# A nanobody against a Geodia barretti death domain-containing protein

The surface covered by this nanobody was a mostly helical patch on a death domain-containing protein from the sponge Geodia barretti. It combined exposed hydrophobic side chains with small polar residues and several charged ones.

Target sequence: MFELWFTDESSVESSTAATSIPSASDAPLPAPPTPETKPLGIKDLFSVCSELVGVAHKWKKVGLALRLDPDLLDRIEAKKNDVEDNLSDTLKEWLKKSYDTESFGDPSWKLLVDAVAHRAGGKDRALAMEIAAKYDVPPPQ

Starting nanobody: QLQLVESGGGLVQAGGSMRLSCAASRNIVKLFMGWHRQAPGKQRELVAKIFNHFRGYADSVKGRFTISRDNTKNTVYLQMNSLKVEDTAVYYCAAENRITGEPYWGQGTQVTVSS

Folding the sequences together gives this model.
Amino acid sequence: MFELWFTDESSVESSTAATSIPSASDAPLPAPPTPETKPLGIKDLFSVCSELVGVAHKWKKVGLALRLDPDLLDRIEAKKNDVEDNLSDTLKEWLKKSYDTESFGDPSWKLLVDAVAHRAGGKDRALAMEIAAKYDVPPPQ
Amino acid sequence: QLQLVESGGGLVQAGGSMRLSCAASRNIVKLFMGWHRQAPGKQRELVAKIFNHFRGYADSVKGRFTISRDNTKNTVYLQMNSLKVEDTAVYYCAAENRITGEPYWGQGTQVTVSS
């Protein structure tokens, strides 16, 4: 099935189903996770890399905007790999939570969107808006 | 309009290796490409996927299978090493239009791993 092909385990339900809360009754069942609150992990590496392919040359800026350690990013750069390989290594470290998640939150599409749009991340607002619409998360800013 | 033709399947002993090929009728550079498999009595499952330099694998095949592509031949490969009896399945090549999500499937190739 098409969904299984490109859907990680945490996004089994479509994002549109998760946004439809039918009523505001006094004691509703807990709402399903929304795309904004859905945690990302290593299983999502392919998807996050694929969405950022157009800014692979900005991989180091993206890593800084995701709050990764600059020394870690320098080590990735020192491998002298291709920009797409560096992007993959950077996003892998982000998904492994190699940053202060207590201050900045767990990996999510929203955090990725904000990082891509941020000045420190290369300020690609158009790409960030495209990703935000696709994954049904609030647009940057 | 996009046609996918798998080849390279057959019988192999456990511990052996096999390479599958998927020839596409059109340019594959902008497509998500991959391999799925369906064992008898089981649901079809993703095995591996590729886009540009990015690759993803099912946990059951990590470290044993390698997906690659040759854009000049419009061909995607699945190198399968250290094969196990549980790898026995029909293997399907798949493509997805990155923008529309439209899927394309090959007809499949049988892989049988004997003990």

Target F46, C49, S50 and E51 lay along a helix, followed by V53 in a loop, while a second stretch supplied D82, E84, D85 and S88. The nanobody met this surface mainly through CDR2.

Nothing was measured in a lab: the structures and the effect of every mutation were computed. Numbering is sequential along each chain and follows no antibody scheme. Each variant was made from and compared with the reference, the best design up to that point.

## 1. G56E

G56E, in CDR2, was predicted to stabilize the complex. Glycine had only grazed target F46, whereas glutamate rested against it. The pose shifted too, with binder F32 gaining a contact to target W5 and binder L46 losing one. Better coverage of F46 may explain the gain, and this variant became the reference.

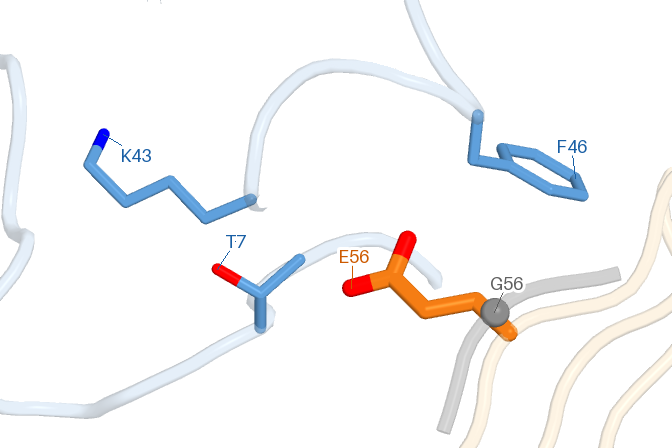
G56E with target T7, K43 and F46, showing the old side chain in gray, the new in orange and target residues in blue. Dashes in these pictures mark polar contacts in a single prediction; only those that persist from model to model count as bonds in the text.

## 2. N97P and G101D

Together, the CDR3 mutations N97P and G101D made predicted binding much weaker. Neither original residue had touched the target steadily, and the variant could not be placed reliably, so contacts do not explain the loss. Adding proline or removing glycine could have distorted the loop, but their effects cannot be separated.

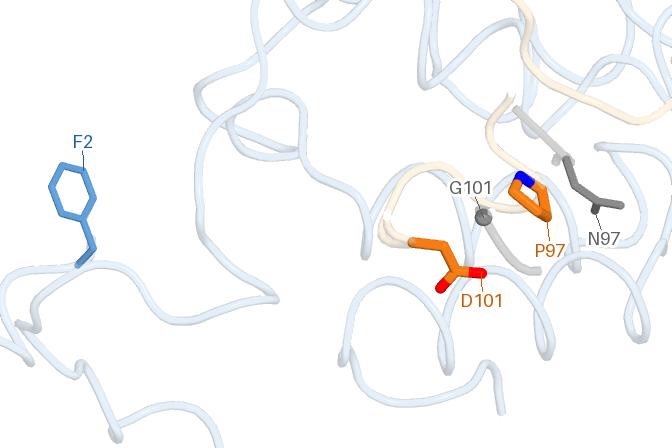
N97P and G101D, shown with target F2.

## 3. F32I and P103T

Pairing F32I in CDR1 with P103T in CDR3 raised predicted affinity. Binder F32 had lain against target W5, F46 and S50, while the smaller isoleucine kept only F46. Position 103 made no steady contact in either the reference or the variant. The pose moved, and binder E96 stopped packing against target W5. These losses do not explain the gain, and neither mutation can be credited alone. Both were carried forward.

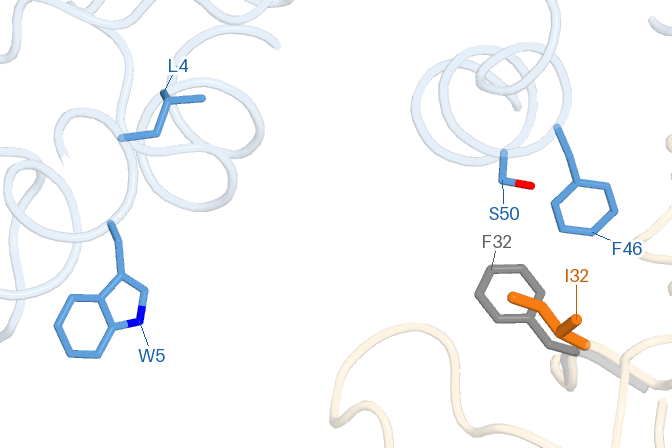
F32I, shown with target L4, W5, F46 and S50.

## 4. I50P

I50P, in CDR2, was predicted to destabilize the complex severely. Isoleucine had only brushed target F46, yet with proline no dependable pose emerged. Proline restricts the backbone and lacks an amide hydrogen, so it probably disturbed the support for neighbouring CDR2 residues.

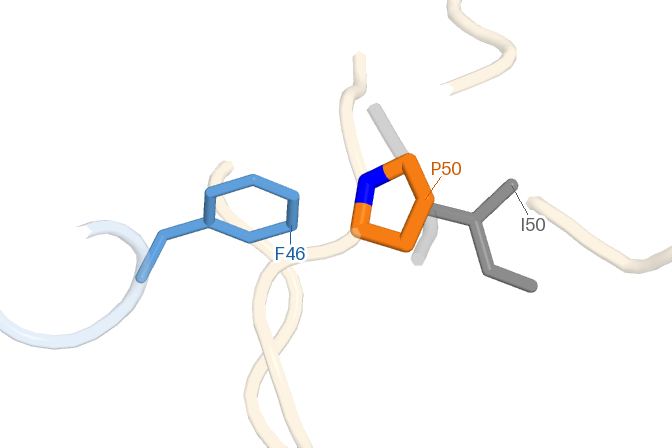
I50P laid onto the reference pose, with target F46.

## 5. F54K

With F54K in CDR2, predicted affinity was far lower. The phenylalanine had nestled among target F46, C49, S50, V53, E84 and S88, bridging both stretches of the site. The lysine variant had no convincing placement, plausibly because a flexible, charged chain suits this partly hydrophobic niche poorly.

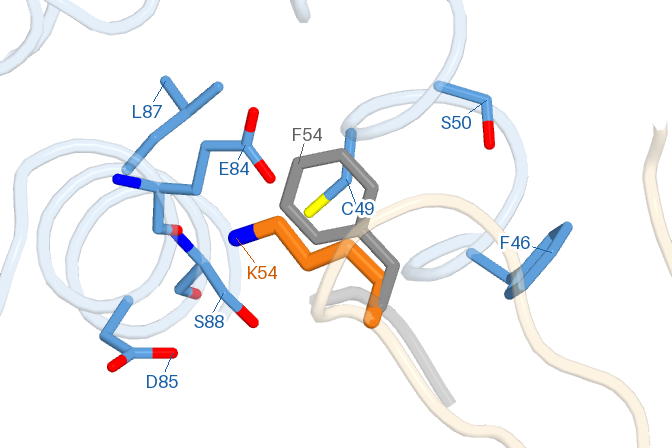
F54K laid onto the reference pose, with target F46, C49, S50, E84, D85, L87 and S88.

## 6. F51Q

F51Q, also in CDR2, gave much weaker predicted binding. The ring had covered target F46, S50 and V53. Glutamine kept only S50, to which it added a hydrogen bond. That bond apparently could not repay the lost hydrophobic packing.

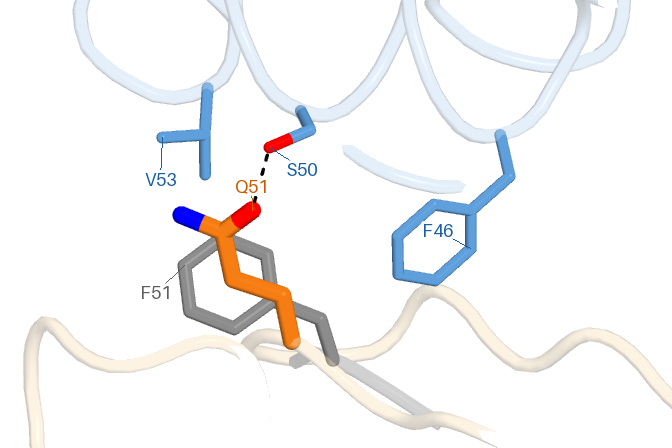
F51Q, shown with target F46, S50 and V53.

## 7. R55T

The CDR2 mutation R55T left predicted affinity essentially unchanged. Arginine and threonine each made only glancing contact with target F46, suggesting that neither length nor charge mattered much here. The reference kept R55.

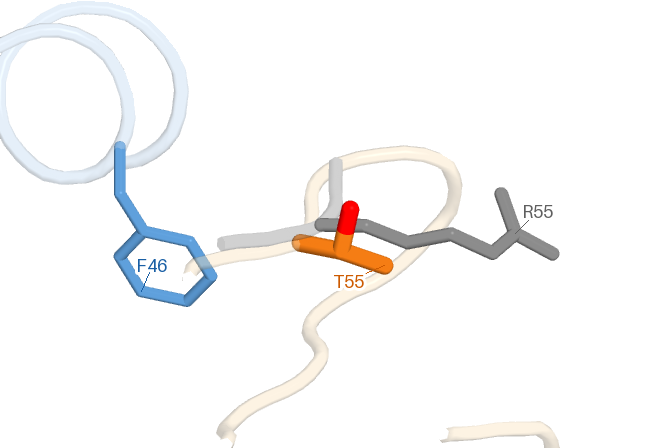
R55T, shown with target F46.

## 8. R98V

R98V, in CDR3, was predicted to destabilize the complex greatly. Arginine had leaned on target S50 and formed a salt bridge with E51, despite lying near the positive charge of target K134. With valine, the binding mode was uncertain. A short, neutral side chain cannot form that bridge, which probably contributed.

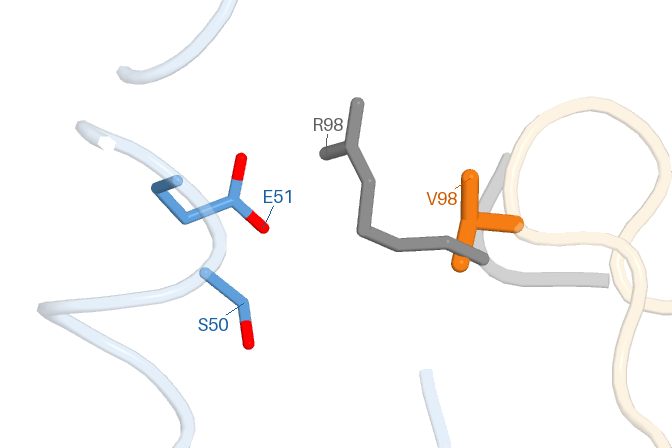
R98V, shown with target S50 and E51.

## 9. R98P

R98P lowered predicted affinity sharply. No trustworthy pose remained from which to read new contacts. Like valine, proline removed the charge that had paired with target E51, and it may also have constrained CDR3.

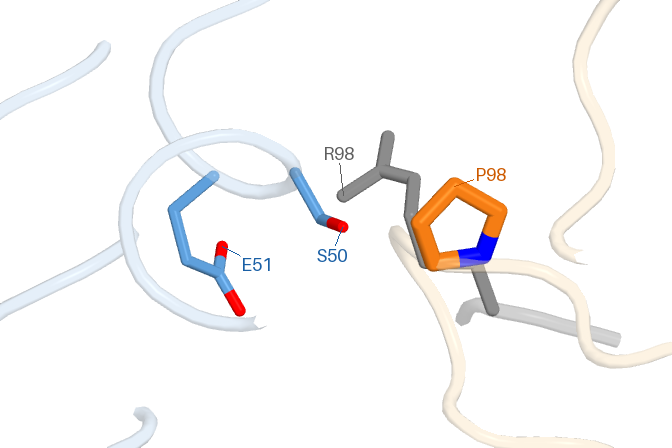
R98P, shown with target S50 and E51.

## 10. F51N

Predicted binding was far weaker with F51N. Asparagine stayed against target F46 and S50 and hydrogen-bonded to S50, but lost the ring's contact with V53. As with glutamine, a polar amide seemed a poor substitute for a broad hydrophobic face.

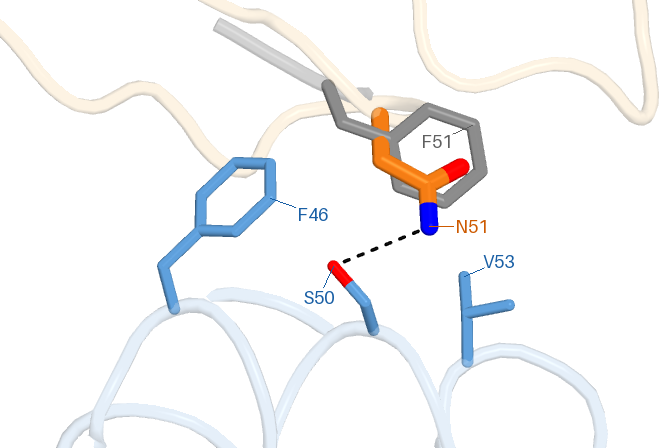
F51N, shown with target F46, S50 and V53.

## 11. R55N

R55N made no appreciable difference to predicted binding. Asparagine skimmed target F46 just as arginine had, consistent with a peripheral role for this side chain. The reference was retained.

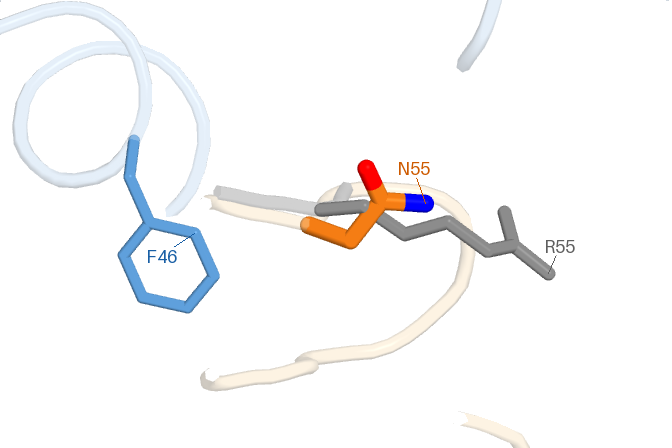
R55N, shown with target F46.

## 12. E56R

E56R, a charge reversal in CDR2, was predicted to destabilize the complex. In a shifted pose, arginine kept the packing against target F46 and added a hydrogen bond to the backbone of target K43, so contacts alone do not explain the loss. Glutamate may better suit the neighbourhood of that lysine, although no salt bridge appeared. E56 stayed.

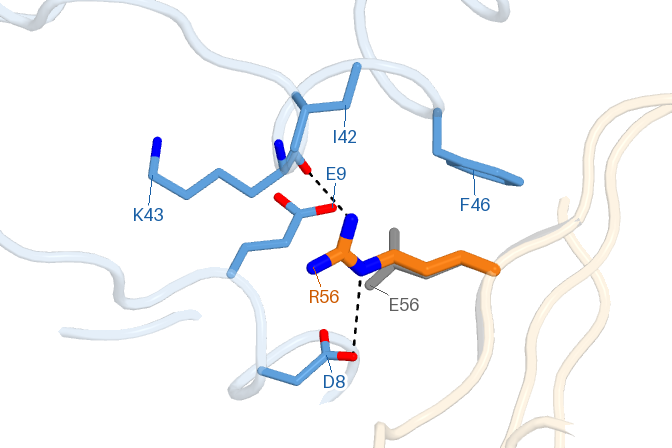
E56R with the reference binder laid onto the new pose, showing target D8, E9, I42, K43 and F46.

## 13. F51V

F51V gave much lower predicted affinity. Valine still met target F46 and S50 but missed V53, and binder F54 lost its contact with target S50. Hydrophobicity alone thus seemed insufficient. Glutamine, asparagine and valine all lost V53, suggesting that the ring's size and shape mattered.

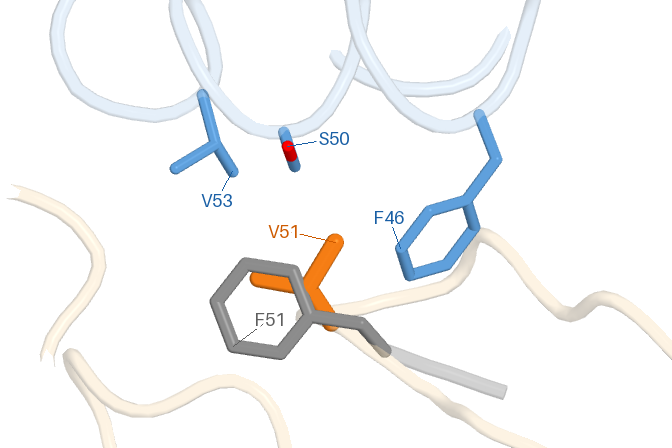
F51V, shown with target F46, S50 and V53.

## 14. F54I

F54I greatly weakened predicted binding. Where phenylalanine had spanned the site from target F46 to S88, isoleucine left the nanobody without a well-defined position. Taken with the lysine result, this suggests that the niche favored a large, flat ring over either a charged or a branched aliphatic chain.

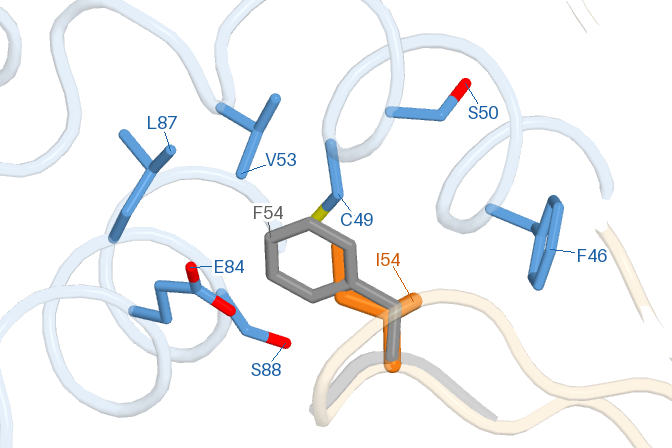
F54I, shown with target F46, C49, S50, V53, E84, L87 and S88.

## 15. H53K

H53K, in CDR2, made predicted binding stronger. Histidine had hydrogen-bonded to target D82 and rested against E84. Lysine instead lay along D82 and formed salt bridges with both D82 and D85, while the backbone hydrogen bond to E84 persisted. A long, positive side chain probably complemented this acidic cluster better than a largely neutral histidine. The variant became the reference.

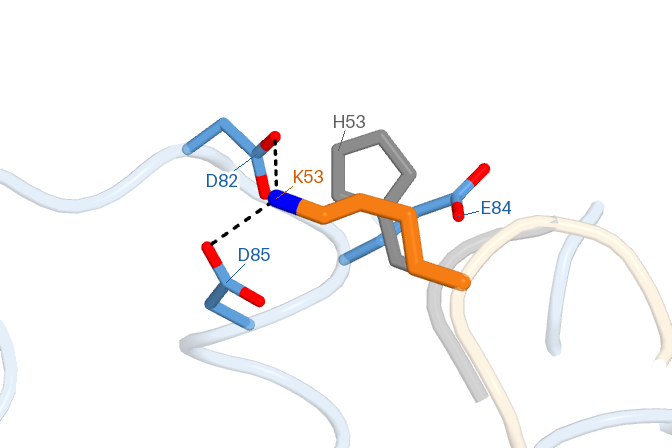
H53K, shown with target D82, E84 and D85.

## 16. R98T

R98T was predicted to destabilize the complex strongly. In the new reference, arginine contacted target S50, paired with E51 and made a backbone hydrogen bond to K134. Threonine retained only a faint contact with K134. As with valine and proline, the loss of reach and positive charge was the likely cause, and R98 was kept.

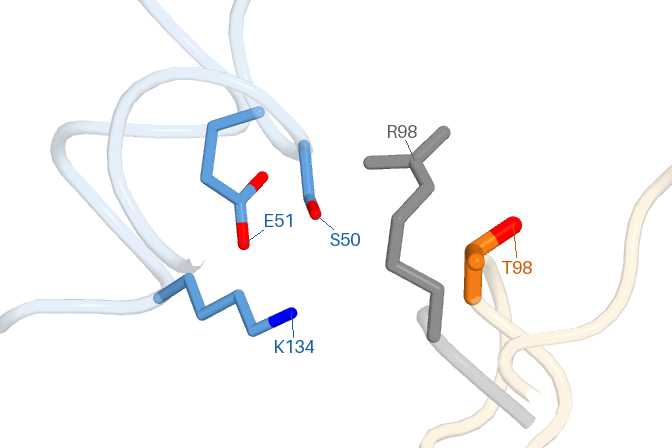
R98T, shown with target S50, E51 and K134.

## The best design

The best design came from variant 15 and carried F32I, H53K, G56E and P103T. Its predicted binding was far stronger than that of the starting nanobody, although its interface was modelled with only moderate confidence.

Final sequence: QLQLVESGGGLVQAGGSMRLSCAASRNIVKLIMGWHRQAPGKQRELVAKIFNKFREYADSVKGRFTISRDNTKNTVYLQMNSLKVEDTAVYYCAAENRITGETYWGQGTQVTVSS

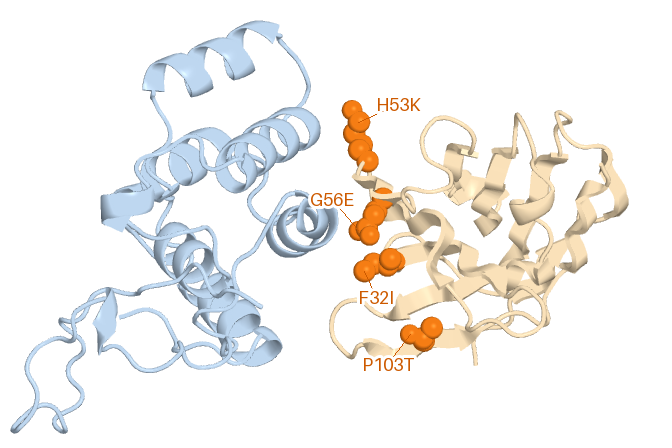
The whole final complex, with the target in pale blue, the binder in pale orange and the side chains that differ from the start as orange spheres.

## What this target wants from a binder

The predictions favored an aromatic core flanked by complementary charges. Binder F51 and F54 covered target F46, S50 and V53, with F54 also reaching C49, E84 and S88. Long, positive side chains suited the flanks, where binder K53 paired with target D82 and D85, and binder R98 with target E51.

Binder I32, K49 and E56 completed the packing around target F46. Glutamate was preferred to glycine or arginine at 56, whereas I32 was tested only alongside T103, and K49 was never varied. Position 55 tolerated smaller polar residues.

The predictions argued against polar or smaller aliphatic replacements for the rings at 51 and 54, short neutral residues at 98, proline at 50, and the combination of N97P with G101D. They also disfavored trading aromatic packing at 51 for an extra hydrogen bond.